Designing an antibody against a bacterial replication protein

The target was a bacterial replication protein, possibly a single domain of it: MTDVDNQKQDGRVRNWSWIVYPDSAPENWRSILDETGEKWIESPLHDKDINETTNEIKKPHWHIIVSFKNKKSYEQALDIAKPLHSPDPI

The starting antibody Fv, numbered sequentially along each chain, was: VH: QVQLVQSGAEVKKPGASVKLSCKASGYTFTDYYIHWVRQAPGQSLEWLGWIDPEDGDTQYSQKFQDRVTITRDTSARTSYMELSSLRSGDTAVYFCARSDFPGSPSILNYWGKGTLVTVSS VL: DIQMTQSPDSLAVSLGERATINCKSSQSLYDEDSKLNYLAWYQQKPGQPPKVLIYWGSYRASGVPDRFSASGSGTDFTLTISSLQAADVAVYYCHQGRSLPFTFGQGTKVEIK

Structure prediction before any mutation:
């Protein structure tokens, strides 16, 4: 058990994560996140990860965590991920 | 400015209970977990548990789960920690603390000044 | 429970010199989903609460001077004070936030030589 997963009573949680691709995200994607007013953090760029299905290197990407001040549903988190042109949030 | 103001020192006898308070100001109380951490004289820090003030959900250290209760009063912006069946080994400074990250409570950025609880016969 | 072991227990360093503190956890603090190490470093001076210096293994908290840096991943972590100052005399604790209950190292007392 980790501290980030302890609040999943009704599918609403404070921490949501996404992948952001340099190839598809808007140039100002960090500003888009900043404008939400929520705390967030990005990983170092991941450019060596392997796609297990194709055995090829995945497209370069960042892992993003947003720590919402109020618990958010999947649909609410998806509304933040869409402007980033990101896959579905986790 | 985030501030956590803790209740005053307590002297208790073995077998008694103590209920400490931690009043928060300078932020929206329900947005962040409150943690309780103690430190016996000359020793390291020991985590007791946390509460999410939004819904009152708690997690406790297994060591203390039978004796510790953490609660909150949202209208008073206050968290409480009650420790029962006190023994001399419970003599410590008791801190409350809060993270800067609402969903990642493991990082304790803001601390109260602590409350000394002395358990002596 | 995850055991956190620091070395050394105490350290005397001349002003302006480097202080290095090591922390070892009994289990990995690296989380594959977040790609973070759930390791923090706290500074505590007498009569005061702890103050977070470093979180997630290497991120410096707001207002913490550049002379504090940290590295490591998994089970082995290091806090470095590049040029010790008088204000850095304190006890330093590592802390894991990966698994409940959260646990702290036994502390390292840093003094001026």

Every structure and binding effect described here was predicted by computation rather than measured.

Design 1. Three mutations came together: heavy tyrosine 32 to alanine, heavy phenylalanine 101 to valine and light leucine 36 to valine. The design ranked lower than the start, which remained the working design. No reliable pose emerged. Phe101, in CDR-H3, had rested against target Lys39 and Ser67, while the other two only grazed the target. Losing that ring may have mattered, but all three side chains shrank at once.

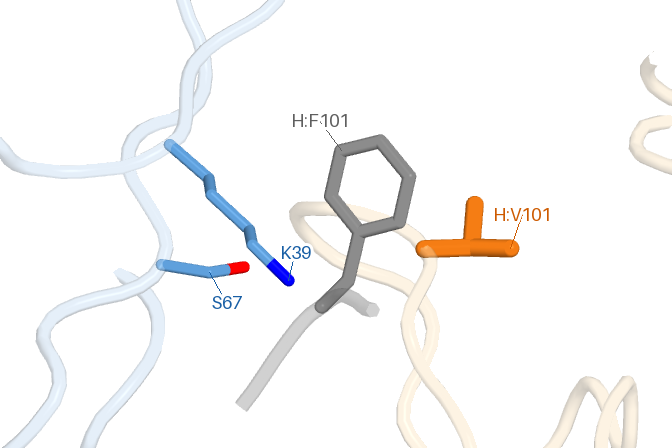
Heavy phenylalanine 101 to valine near target Lys39 and Ser67, with the old side chain gray, the new one orange and target residues blue. The close-ups each come from a single predicted structure, whose polar contacts are dashed; only those that persist from model to model count as bonds in the text.

Design 2. Heavy tryptophan 50 to leucine, paired with light leucine 100 to isoleucine, was predicted to strengthen binding, and both were kept. Heavy position 50 stayed marginal, brushing target Val4 instead of Gln7. Light Ile100, in CDR-L3, gained packing and a backbone hydrogen bond with target Asp3, where leucine had made no lasting contact. Heavy Asp31 and Tyr33 also engaged target Arg14. Neither mutation could be credited alone.

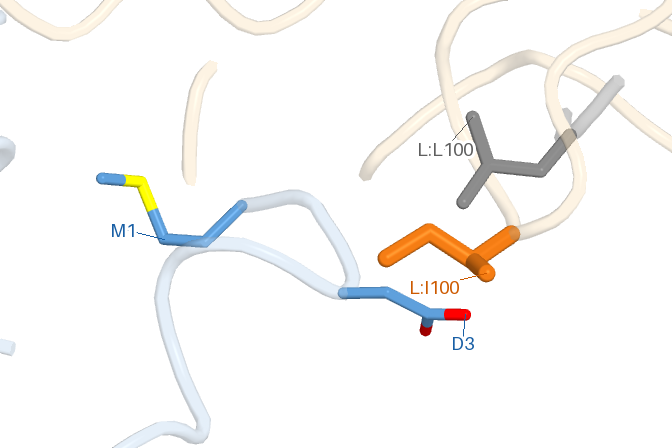
Light leucine 100 to isoleucine, with target Met1 and Asp3.

Design 3. Light lysine 35 to serine came out ahead in the prediction and joined the working design. In CDR-L1, lysine had lain against target His46 and His63, whereas serine reached only His63. That loss of contact did not explain the gain.

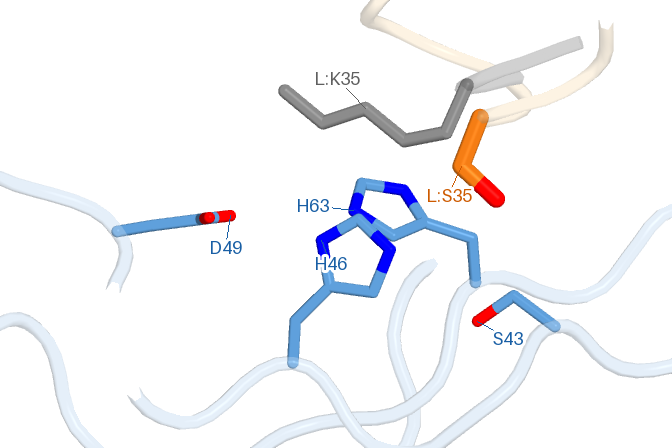
Light lysine 35 to serine, with target Ser43, His46, Asp49 and His63.

Design 4. Light serine 34 to methionine was superior by the score and was carried forward. Serine had touched only target Ile65. Methionine spread across target Ile41, Glu42, Ser43, His63, Ile64 and Ile65, and its neighbour, light Asp33, gained a backbone hydrogen bond to target His46. The long, flexible, nonpolar side chain probably suited this isoleucine-rich strand surface, outweighing a lost salt bridge between heavy Glu54 and target Arg14.

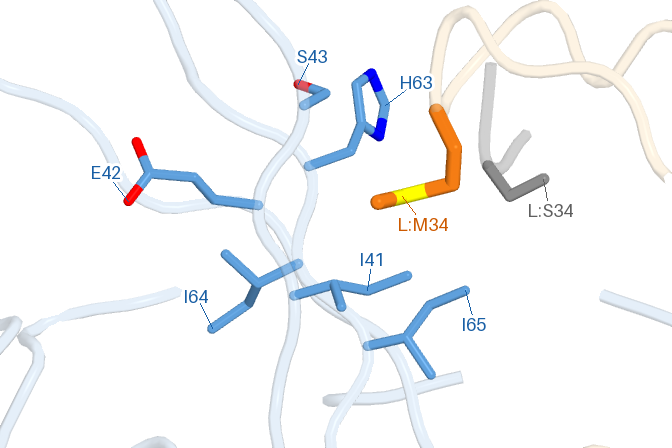
Light serine 34 to methionine, with the old binder laid onto the new pose beside target Ile41, Glu42, Ser43, His63, Ile64 and Ile65.

Design 5. This design combined light serine 35 to lysine, light tyrosine 59 to isoleucine and light phenylalanine 102 to isoleucine. It ranked higher and became the working design. The restored lysine added target His46 to serine's contact with Pro44. Position 59 made no stable contact either way, and position 102 lost its packing on target Val4. Elsewhere, heavy Asp57 formed a salt bridge with target Lys8. The gain could not be assigned to one mutation.

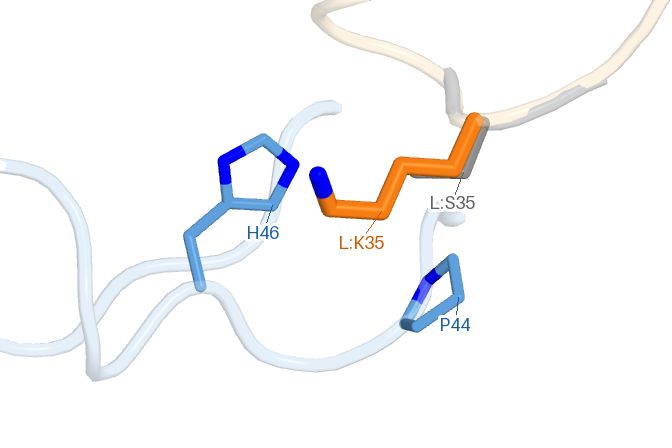
Light serine 35 to lysine, with target Pro44 and His46.

Design 6. With light glycine 97 to methionine, the score was essentially level, and glycine stayed. Glycine had skimmed target Thr2, and methionine made a backbone hydrogen bond to it. Heavy Tyr32 and Tyr33 gained hydrogen bonds, but the salt bridge from heavy Asp57 to target Lys8 disappeared, along with some packing. The changes may have cancelled out.

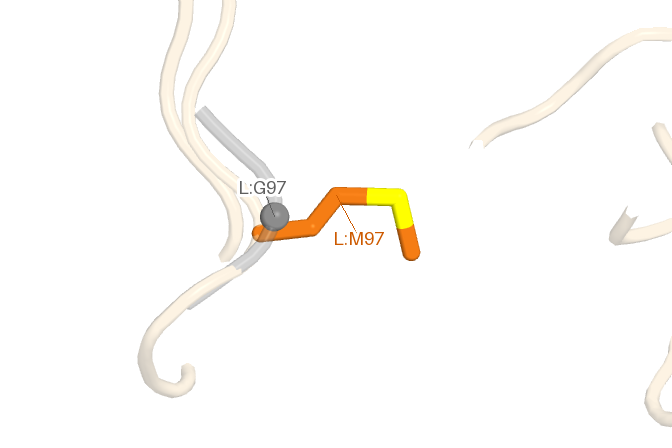
Light glycine 97 to methionine, with no target residue near enough to be drawn.

Design 7. Heavy aspartate 55 to asparagine was predicted to weaken binding and was dropped. Aspartate, in CDR-H2, had formed a salt bridge with target Lys71, while asparagine only brushed Lys71 and Gln9. Heavy Asp57 also lost target Lys8, although heavy Glu54 picked up target Arg12. Because asparagine is similar in size but neutral, charge was the likely difference.

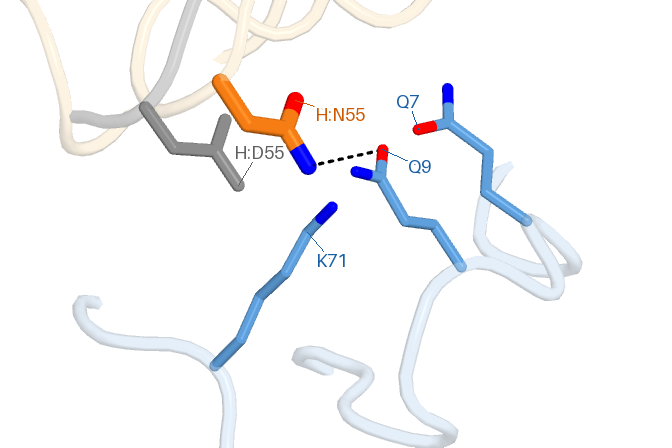
Heavy aspartate 55 to asparagine, with target Gln7, Gln9 and Lys71.

Design 8. Three positions reverted: heavy leucine 50 to tryptophan, light methionine 34 to serine and light isoleucine 102 to phenylalanine. The result came out far behind in the prediction and was discarded. It had no dependable pose to inspect. Of the replaced residues, only Met34 had made extensive contact, so its loss was a plausible but unisolated cause.

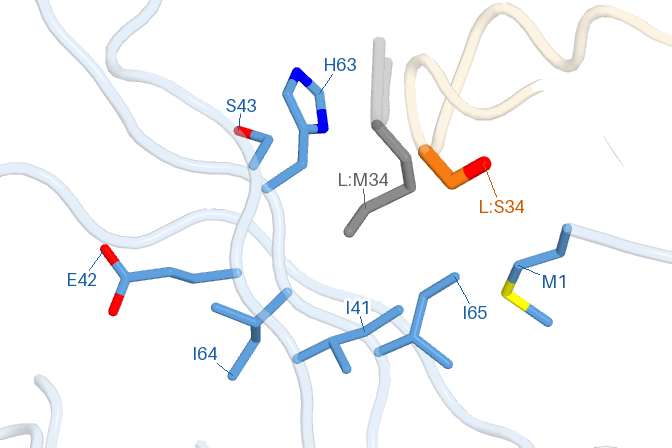
Light methionine 34 to serine, with the variant laid onto the earlier pose beside target Met1, Ile41, Glu42, Ser43, His63, Ile64 and Ile65.

Design 9. Heavy aspartate 100 to glutamate left the ranking about the same and was not adopted. Aspartate had only just reached target Lys39. The longer glutamate added packing, a salt bridge and a backbone hydrogen bond there, so the contacts alone did not account for the flat result.

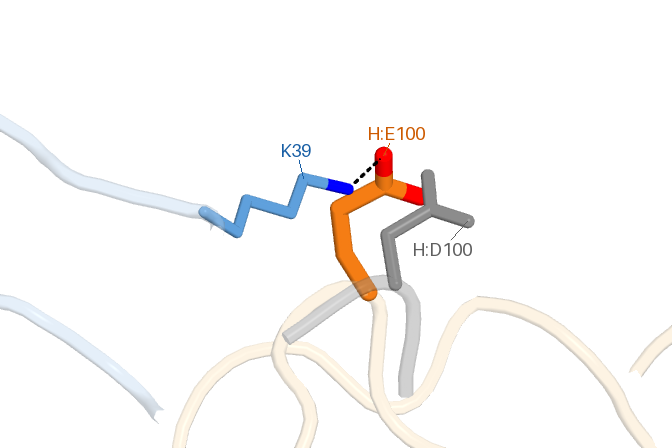
Heavy aspartate 100 to glutamate, with target Lys39.

Design 10. Heavy aspartate 52 to asparagine, together with heavy glycine 103 to proline, was far inferior by the score, and neither was kept. The pose changed, and both positions lost their hold. Asp52 had formed salt bridges with target Arg14 and Lys71, and the Gly103 backbone had hydrogen-bonded to target Asn15 and Ser67. Asparagine removes a charge, while proline restricts the backbone and lacks an amide hydrogen. Either could have been responsible.

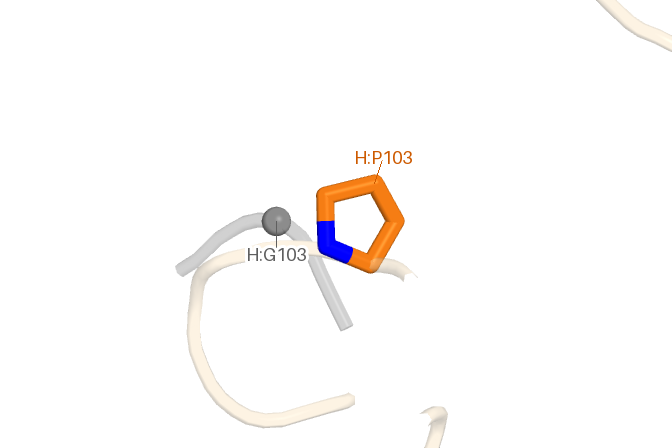
Heavy glycine 103 to proline, with the old binder laid onto the new pose and no target residue near enough to be drawn.

Design 11. Light isoleucine 100 to leucine made little difference to predicted binding, so isoleucine remained. Both residues packed against target Val4 and made a backbone hydrogen bond to target Asp3. The two isomers seemed interchangeable here, hinting that design 2 had owed more to heavy Leu50, though the background had since changed.

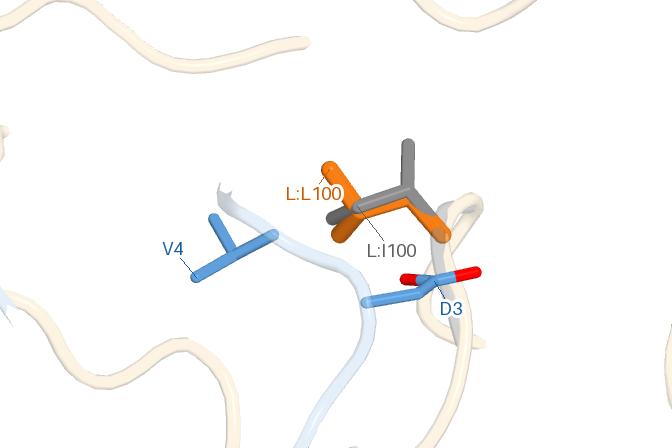
Light isoleucine 100 to leucine, with target Asp3 and Val4.

Design 12. Light methionine 34 to threonine ranked far lower, and methionine was retained. Like the original serine, threonine reached only target Ile65. Light Asp33 lost target His46 and His63, and light Lys35 lost target Pro44. This single mutation supported the inference that a long side chain at position 34 anchored the surrounding loop.

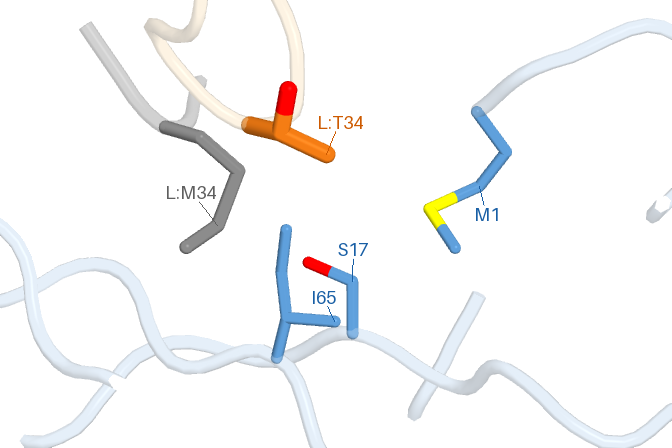
Light methionine 34 to threonine, with the old binder laid onto the new pose beside target Met1, Ser17 and Ile65.

Design 13. For light arginine 98 to lysine, the prediction was roughly a tie, and the working design stood. Both residues hydrogen-bonded to target Asp3 from backbone to backbone, which probably explained why exchanging one basic side chain for another mattered so little.

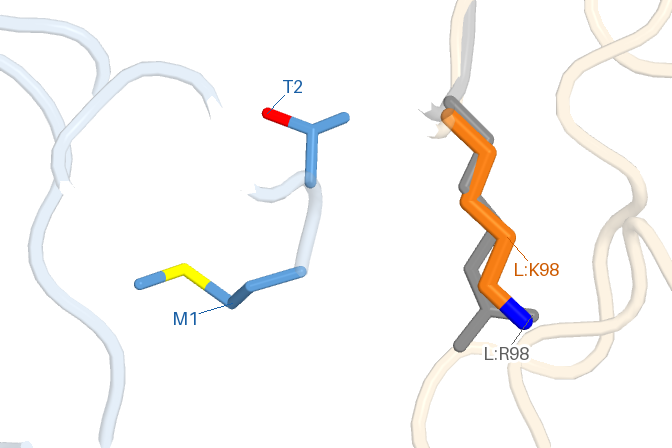
Light arginine 98 to lysine, with target Met1 and Thr2.

Design 14. Light tyrosine 38 to phenylalanine came out behind in the prediction and was set aside. Tyrosine had hydrogen-bonded to the backbone of target Met1 and packed against Met1 and Thr2. Phenylalanine merely grazed them, and light Met34 lost target Ile64. The hydroxyl apparently helped hold the ring against the target's N-terminal end.

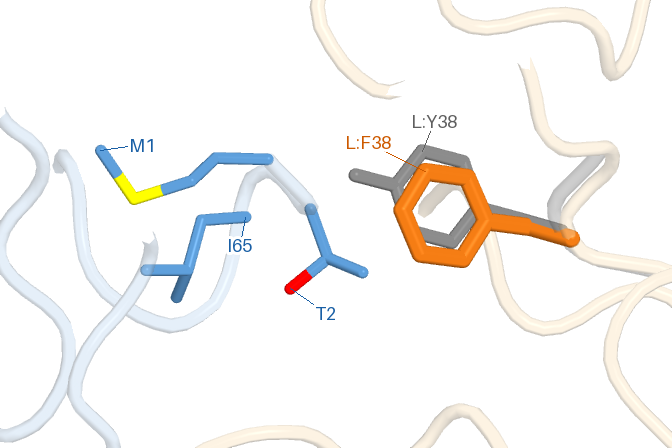
Light tyrosine 38 to phenylalanine, with target Met1, Thr2 and Ile65.

Design 15. Heavy aspartate 57 to asparagine, light tyrosine 38 to arginine and light isoleucine 100 to threonine were jointly predicted to weaken binding greatly, and none was kept. Asn57 lost the salt bridges to target Lys8 and Lys71. Arg38 lost the hydrogen bond and close packing at target Met1. Thr100 still hydrogen-bonded to target Asp3 but no longer packed against Val4. Each loss could have contributed.

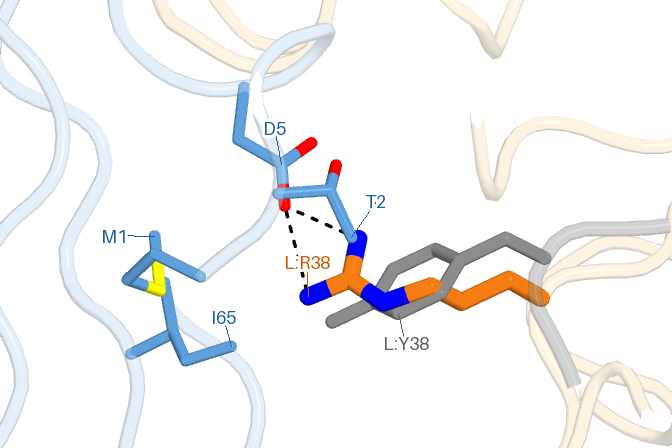
Light tyrosine 38 to arginine, with target Met1, Thr2, Asp5 and Ile65.

Design 5 was the best overall, ranking far above the start with a confidently predicted interface. It carried heavy Leu50 and light Met34, Ile59, Ile100 and Ile102, with light Lys35 restored: VH: QVQLVQSGAEVKKPGASVKLSCKASGYTFTDYYIHWVRQAPGQSLEWLGLIDPEDGDTQYSQKFQDRVTITRDTSARTSYMELSSLRSGDTAVYFCARSDFPGSPSILNYWGKGTLVTVSS VL: DIQMTQSPDSLAVSLGERATINCKSSQSLYDEDMKLNYLAWYQQKPGQPPKVLIYWGSIRASGVPDRFSASGSGTDFTLTISSLQAADVAVYYCHQGRSIPITFGQGTKVEIK

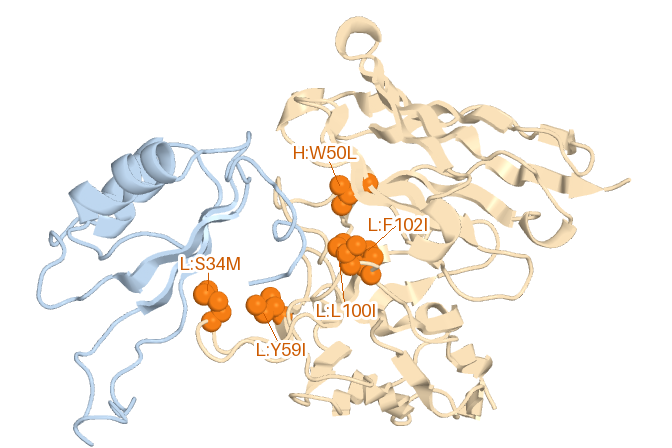
The final complex, with the target pale blue, the binder pale orange and side chains that differ from the start as orange spheres.

The predictions favored a long, nonpolar side chain at light position 34, with methionine covering the target surface around Ile41, His63 and Ile65. They also favored an acidic CDR-H2 facing target Lys8, Arg14 and Lys71. The evidence was direct for heavy Asp55, but came only from combined mutations for Asp52 and Asp57. At the target's N-terminal end, they preferred tyrosine at light 38 and accepted isoleucine or leucine at light 100. In CDR-H3, heavy Phe101, Pro102 and Gly103 supplied packing and backbone hydrogen bonds around target Ser67, though none was tested alone.

The predictions argued against short polar residues at light 34, neutralizing heavy Asp55 and removing the hydroxyl of light Tyr38. More tentatively, they disfavored shrinking heavy Phe101 or placing proline at heavy 103. Added contacts at light 97 and heavy 100 brought no clear predicted benefit.